Client: How does a binder grip a surface that mixes a cluster of acidic side chains with aromatic rings, an exposed strand and a few basic residues? That is the problem on this DUF600 domain-containing protein from Pseudomonadota.

The target sequence: MTPEIEALYPEIGQELLNALPSDFRQAWATAELLDDVSGTEVFYQTQQNEYFHIYDGLDDLDDLIFNLREQFKSLKQDVWSTITVWLNEEGRFSIDFGYEDVSDLGTAGARRKDWIKKNIGEHAKINYE

The starting 63-residue minibinder: EEVEEISAEEAAELYREAANQEDNDDVGAVFITVREDGVRTNFLVIRLNGRIYRFRYESKSQQ

Predicted structure:
Amino acid sequence: MTPEIEALYPEIGQELLNALPSDFRQAWATAELLDDVSGTEVFYQTQQNEYFHIYDGLDDLDDLIFNLREQFKSLKQDVWSTITVWLNEEGRFSIDFGYEDVSDLGTAGARRKDWIKKNIGEHAKINYE
Amino acid sequence: EEVEEISAEEAAELYREAANQEDNDDVGAVFITVREDGVRTNFLVIRLNGRIYRFRYESKSQQ
Repeated sequence: MTPEIEALYPEIGQELLNALPSDFRQAWATAELLDDVSGTEVFYQTQQNEYFHIYDGLDDLDDLIFNLREQFKSLKQDVWSTITVWLNEEGRFSIDFGYEDVSDLGTAGARRKDWIKKNIGEHAKINYE
Repeated sequence: EEVEEISAEEAAELYREAANQEDNDDVGAVFITVREDGVRTNFLVIRLNGRIYRFRYESKSQQ
């Protein structure tokens, strides 16, 4: 773990926090990345147990995540293809990396549905913009 | 598979239709950014009705 990578983690957490309403209970940023393609989305849960989706206005968060992956590439470590950032109202936060093949954009929707089932829950009703 | 370019109005309609089919693994929508020479291009990509649709959009600034 380099100083460059260590500095990016709190910046990513802060940018996720910046995207959220003040009454959020917990939130996730999820992204899939290839060498020149990234797809970053945010989901959050309110205190009323409602779920919302954010796709726009995330350029700074997306850039930070893309740069994080560039740092891993520069170290010639195994390069992850997915990332999940979790954050709650108490400020606890975690990052998980995945390595599955995300190169088929035709199945990206199915992968997102699987991600939602695993991370949020199969029966969560998500309010899309 | 052939990707069909669509308008903003078509994208909004197809996105809502795709969101209503949450249990259908052959349906989905994803937001991506493609970088070329440092230039960002944003797309909404929708798989629906056996087709793949693509809508290019500009990011909104959030302050």

Consultant: Every structure and outcome here is computed, with no experimental confirmation. Each trial changes the binder and is compared with the incumbent, the best design so far.

Client: Gln62, in a loop, rests against target Gly57. Is Q62N predicted to bind worse?

Consultant: No, about equally. The shorter Asn only grazes target Asp60, so the Gly57 contact seems dispensable. The starting design remains the incumbent.

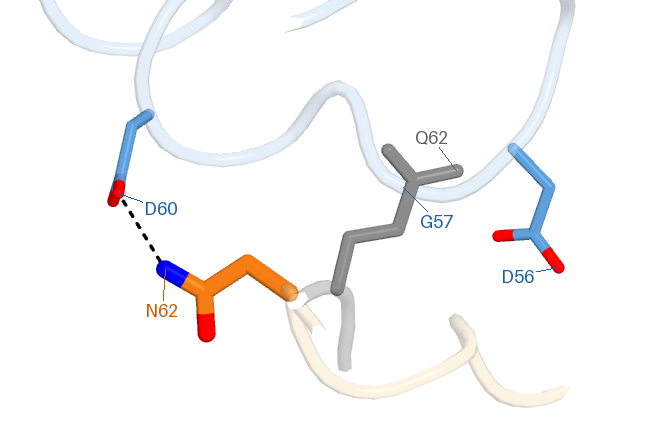
Q62N near target Asp56, Gly57 and Asp60, with the old side chain gray, the new one orange and target residues blue. Each close-up shows one of several predicted models, with close polar atoms joined by dashes; the discussion ignores those that don't recur across predictions.

Client: Ala29, on the first strand, hydrogen-bonds through its backbone to target Arg112; loop residue Glu58 has no steady contact. Would you keep A29N+E58K or drop it?

Consultant: Either way; predicted binding hardly moves, so the incumbent stays. Asn29 retains the backbone bond and Lys58 finds no partner. The pose shifts, gaining contacts along the first helix and losing others elsewhere.

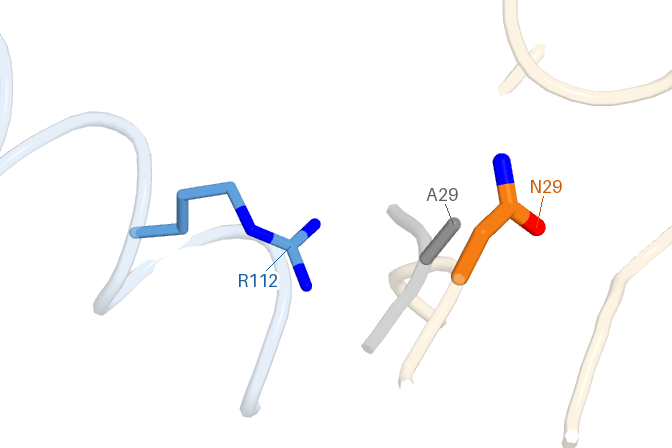
A29N beside target Arg112.

Client: Phe31, on the first strand, lies against target Glu41, His53 and Tyr55. Your verdict on F31P: tighter, looser or the same?

Consultant: Tighter, in the prediction, and it becomes the incumbent. Proline still touches Glu41 and Tyr55, while binder Tyr15 gains a hydrogen bond to target His53 and packing against Tyr55. Removing the bulky ring probably lets the helix settle closer.

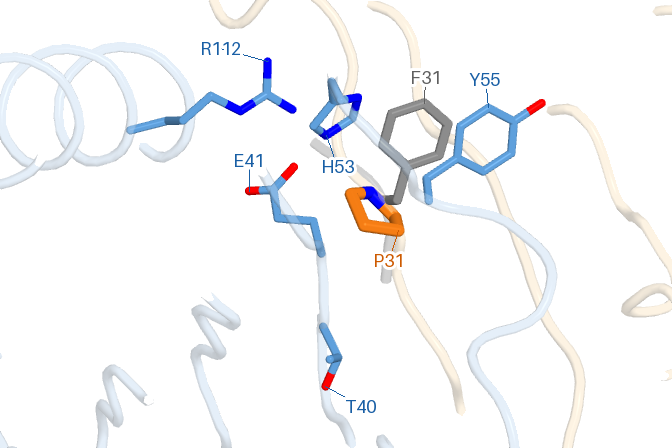
F31P among target Glu41, His53 and Tyr55.

Client: Arg35, further along that strand, pairs backbones with target Asp36, hydrogen-bonds to Ser38, forms salt bridges with Asp62 and Asp63, and leans on Phe66. Can R35Q be regarded as beneficial?

Consultant: No, it is predicted to be detrimental. Glutamine keeps only the backbone pairing and a hydrogen bond to Asp63. A shorter, neutral side chain apparently cannot satisfy this acidic patch.

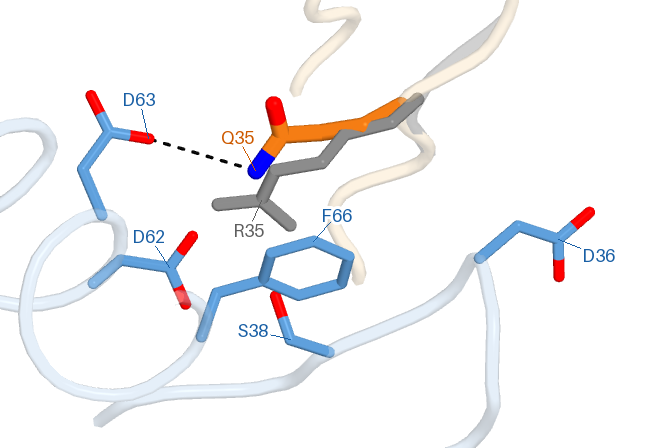
R35Q with target Asp36, Ser38, Asp62, Asp63 and Phe66.

Client: Helix residue Tyr15 hydrogen-bonds to target His53 and packs against it, Tyr55, Tyr128 and Glu129. Pro31 touches target Glu41 and Tyr55. Is Y15F+P31A tolerated without loss of affinity?

Consultant: Yes, and predicted affinity rises greatly, making this the incumbent. Phe15 retains the three aromatic partners, Ala31 touches Tyr55, and binder Glu22 gains contact with target Gly109 and a salt bridge to Arg112. The hydroxyl seems unnecessary, and alanine may suit a strand better than proline, but neither swap can be credited separately.

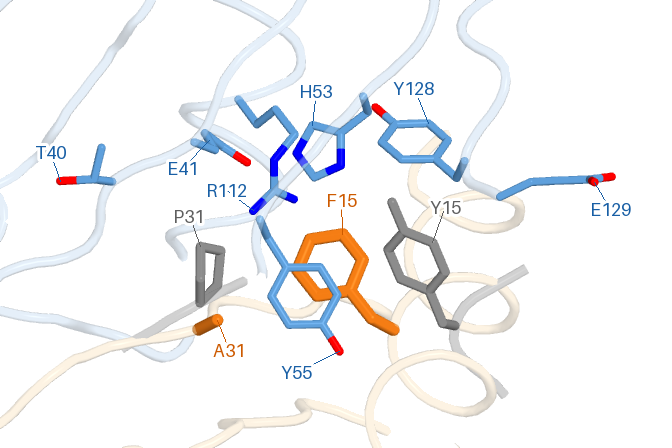
Y15F+P31A around target Glu41, His53, Tyr55 and Tyr128.

Client: Glu1, at the chain's tip, makes no lasting target contact. Is E1Q expected to bind worse?

Consultant: No, about equally, and it is not carried forward. Gln1 also stays clear of the target, which probably makes the charge there unimportant.

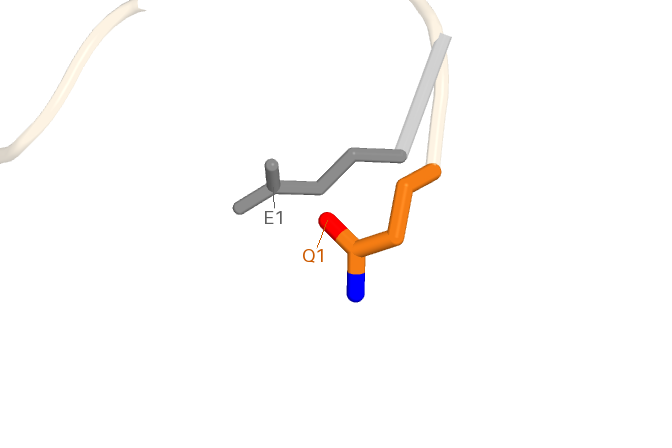
E1Q, with no target residue close enough to draw.

Client: Arg35 bridges target Asp62 and Asp63, while Arg47, on the second strand, touches target Gly106 and hydrogen-bonds to its backbone. Keep R35V+R47M or drop it?

Consultant: Drop it; predicted binding suffers badly. Val35 retains only its backbone pairing. Met47 lies against target Leu105 and Gly106 without the hydrogen bond, and binder Ile32 loses Leu105. The missing salt bridges are a likely cause, though either swap could contribute.

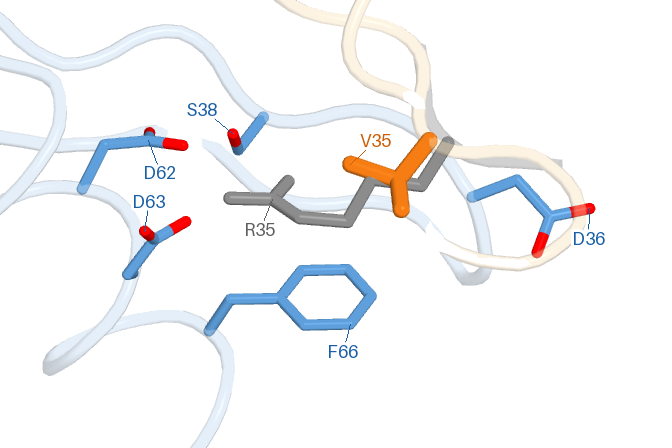
R35V facing target Asp36, Asp62, Asp63 and Phe66.

Client: Helix residue Asn20 just brushes target Ile126 and Tyr128, and Arg35 holds its two salt bridges. Is N20R+R35K tighter, looser or the same?

Consultant: Looser, by prediction. Arg20 hydrogen-bonds to Tyr128's backbone. Lys35 keeps most contacts but loses target Asp63, perhaps because one amino group spans less than arginine's broad guanidinium. Binder Ala11 also loses its bond to target Tyr55. This pair cannot show which swap is responsible.

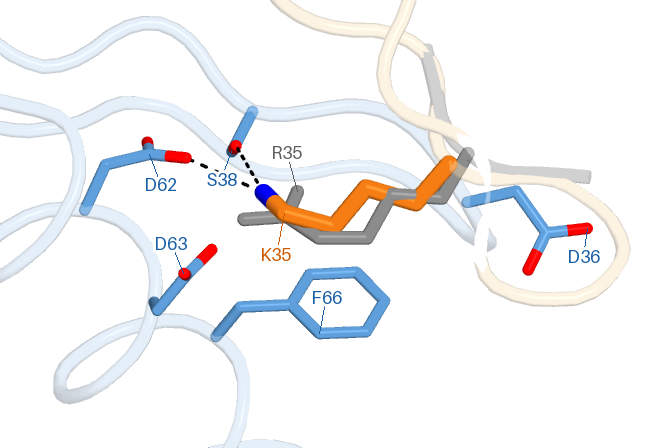
R35K beside target Ser38, Asp62, Asp63 and Phe66.

Client: Loop residue Asp23 skims target Lys113. Arg40, on the second strand, forms salt bridges with target Asp59, Asp62 and Asp63. Is D23N+R40Y beneficial?

Consultant: No, it is inconsequential in the prediction, so the incumbent stands. Asn23 still skims Lys113, and Tyr40 packs against and hydrogen-bonds to Asp63. Those salt bridges look replaceable, perhaps because binder Arg35 still serves the patch.

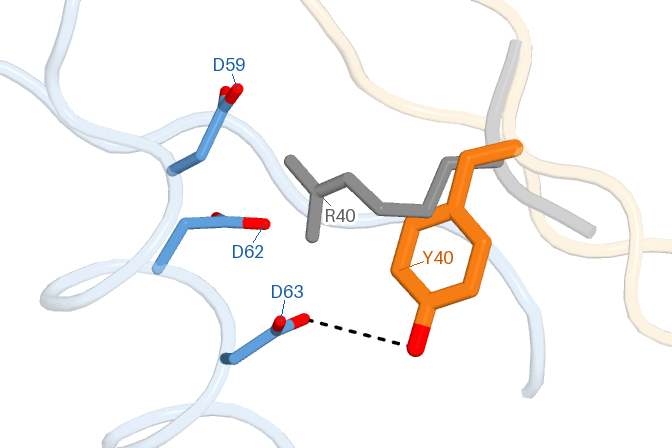
R40Y near target Asp59, Asp62 and Asp63.

Client: Ala29 bonds through its backbone to target Arg112. Loop residue Lys60 does likewise to target Asp56, and rests against it. Is A29V+K60S tolerated?

Consultant: Yes, with predicted affinity essentially unchanged; the incumbent stays. Both backbone bonds survive, and Ser60 adds another hydrogen bond to Asp56. These positions seem to work mainly through their backbones.

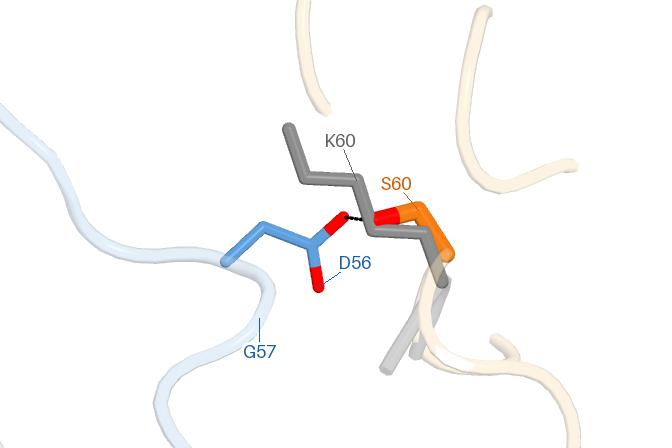
K60S alongside target Asp56 and Gly57.

Client: Phe15 nestles among target His53, Tyr55 and Tyr128, and Val45, on the second strand, meets target Leu105. Is F15M+V45M predicted to bind worse?

Consultant: Yes, far worse. Met15 holds no steady contact, Met45 hardly reaches Leu105, and binder Ala11 and Ala12 lose their backbone bonds to target Tyr55. A flexible chain probably substitutes poorly for a flat ring among aromatics, though V45M may share the blame.

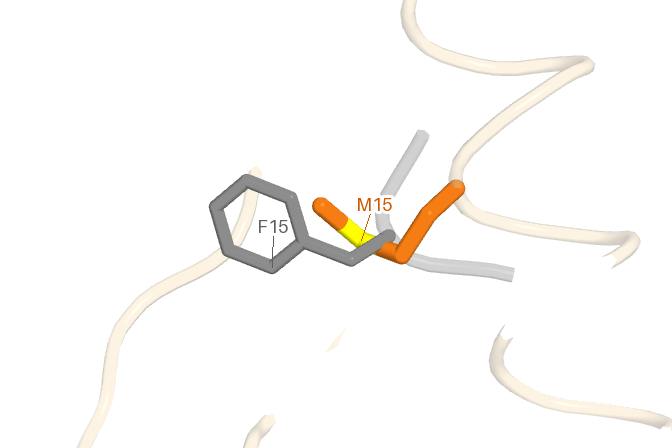
F15M, with the old binder laid onto the new pose and no target residue close enough to draw.

Client: Arg47 touches and hydrogen-bonds to target Gly106; Arg54, on the third strand, has no stable target contact. Keep R47K+R54I or drop it?

Consultant: Keep it; predicted binding improves, and this is the new incumbent. Lys47 makes the same contacts and Ile54 makes none, so contacts don't explain the gain. Isoleucine's preference for strands might steady the fold.

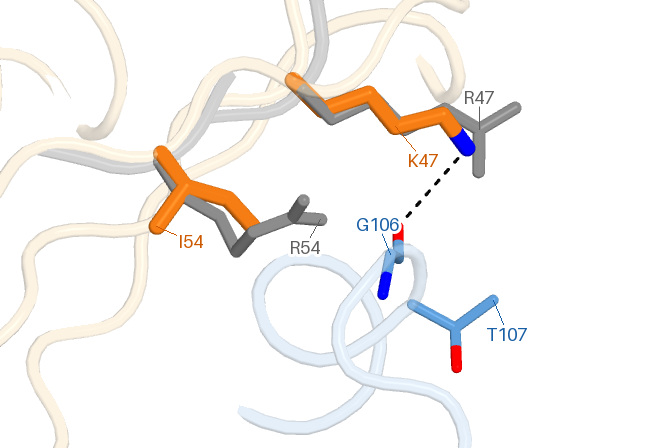
R47K+R54I, with target Gly106 and Thr107.

Client: Asn20 grazes target Ile126 and Tyr128, and Ala31 sits against target Tyr55. Your verdict on N20R+A31P?

Consultant: Much looser, as modelled. Arg20 finds no steady partner. Pro31 adds contact with target Glu41, but the binder loses its Ala11 bond to Tyr55, Glu22 contact with Gly109 and Asp23 salt bridge to Lys113. Proline's earlier gain came against phenylalanine; it need not beat alanine.

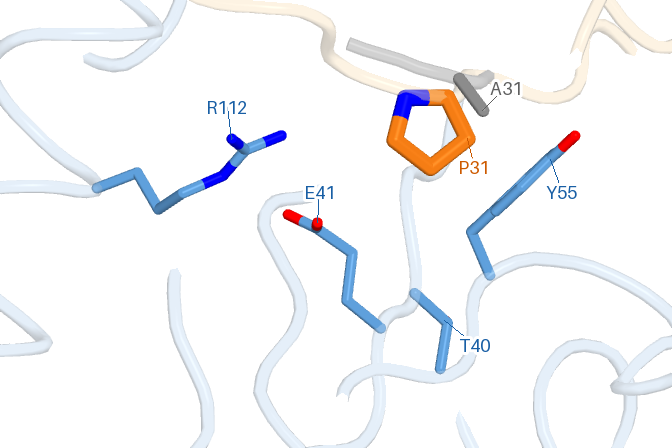
A31P near target Thr40, Glu41, Tyr55 and Arg112.

Client: Take Asn20 alone, with its faint contacts to target Ile126 and Tyr128. Is N20R beneficial?

Consultant: No, it is predicted to be detrimental. Arginine only brushes target Tyr128 and Glu129, and the salt bridge to target Lys113 passes from binder Asp23 to Asp25. The cause is unclear. Still, this swap could account for the loss with R35K, while the larger loss with A31P suggests proline adds its own cost.

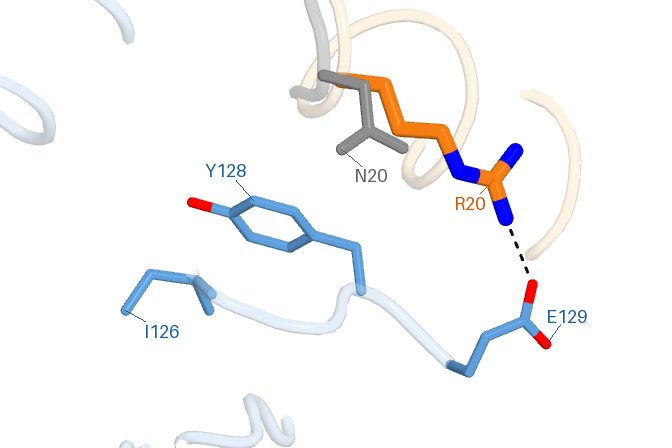
N20R beside target Ile126, Tyr128 and Glu129.

Client: Loop residue Ser59 hydrogen-bonds to target Asp56, and Asn20 lies at the edge of target Tyr128. Is N20R+S59P tolerated?

Consultant: No, predicted affinity falls. Pro59 loses the hydrogen bond, Arg20 scarcely meets Tyr128, and binder Phe15 loses that ring. Since N20R costs something by itself, proline's share is uncertain.

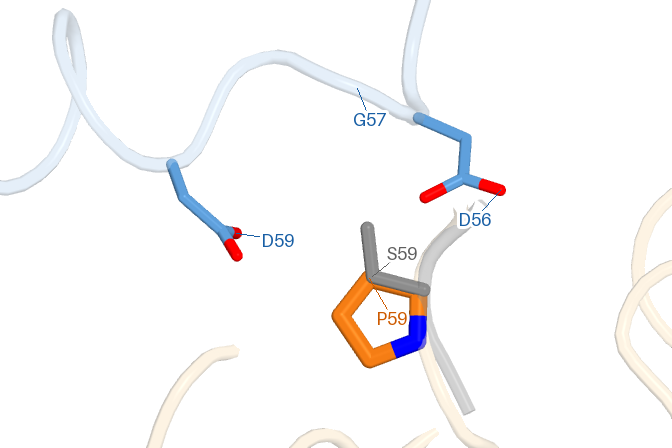
S59P near target Asp56, Gly57 and Asp59.

Client: Glu22, in the loop after the helix, rests on target Gly109 and forms a salt bridge with Arg112. Is E22L expected to bind worse?

Consultant: Yes, far worse. The variant has no reliably predicted placement, so its contacts cannot be read. Leucine cannot pair with Arg112's charge, which plausibly removes an anchor.

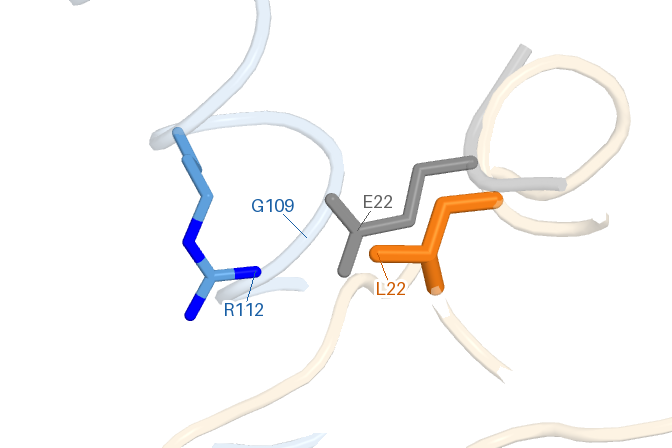
E22L near target Gly109 and Arg112, with the variant laid onto the earlier design's pose.

Client: Asn20 lightly touches target Ile126 and Tyr128, and Val45 packs against target Leu105. Keep N20R+V45I or drop it?

Consultant: Drop it; predicted binding suffers. Arg20 lies against Tyr128 and bonds to its backbone, and Ile45 retains Leu105, but binder Phe15 and Ile32 lose those respective partners. The new side chains may displace more useful contacts, although N20R fares poorly even without that bond.

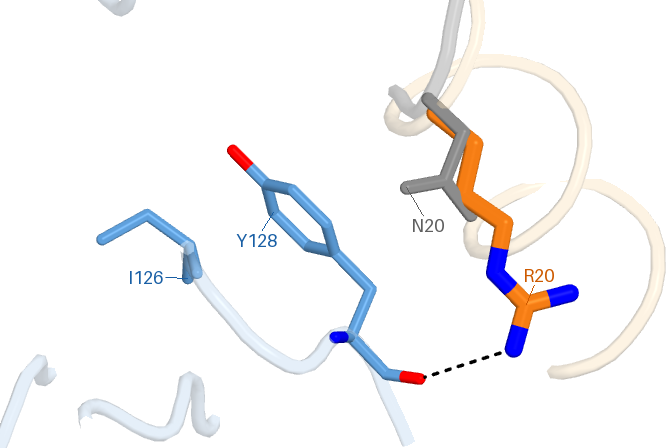
N20R with target Ile126 and Tyr128.

Client: Which design comes out best?

Consultant: The one carrying Y15F+F31A+R47K+R54I, predicted to bind far better than the start, with a confidently modelled interface.

Its sequence: EEVEEISAEEAAELFREAANQEDNDDVGAVAITVREDGVRTNFLVIKLNGRIYIFRYESKSQQ

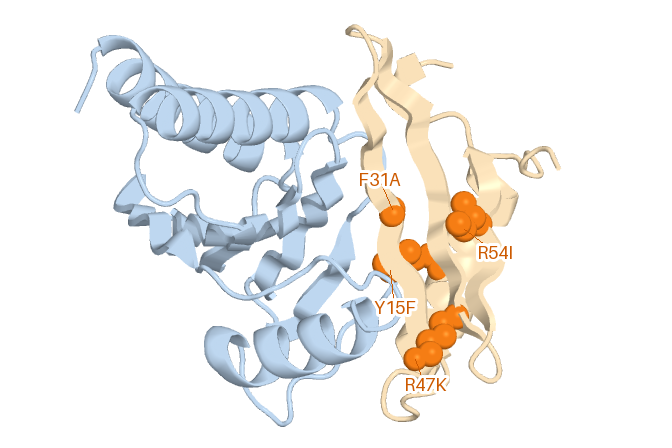
The final complex, with the target pale blue, the binder pale orange and side chains that differ from the start as orange spheres.

Client: What does this target want from a binder?

Consultant: The predictions favor phenylalanine at binder position 15, among target His53, Tyr55 and Tyr128, with a small alanine nearby at 31. They favor Arg35 facing target Asp62 and Asp63, and Glu22 facing target Arg112. Beneath these, the binder's first strand pairs with target Asp36 and Ser38, while binder Ile32 and Val45 cover target Leu105. Lys47, bonding to target Gly106, is favored together with Ile54.

Binder positions 1, 29, 40, 60 and 62 look more forgiving. The predictions argue against neutral residues at 35, leucine at 22, arginine at 20 and, less cleanly, methionine at 15 or a return to proline at 31.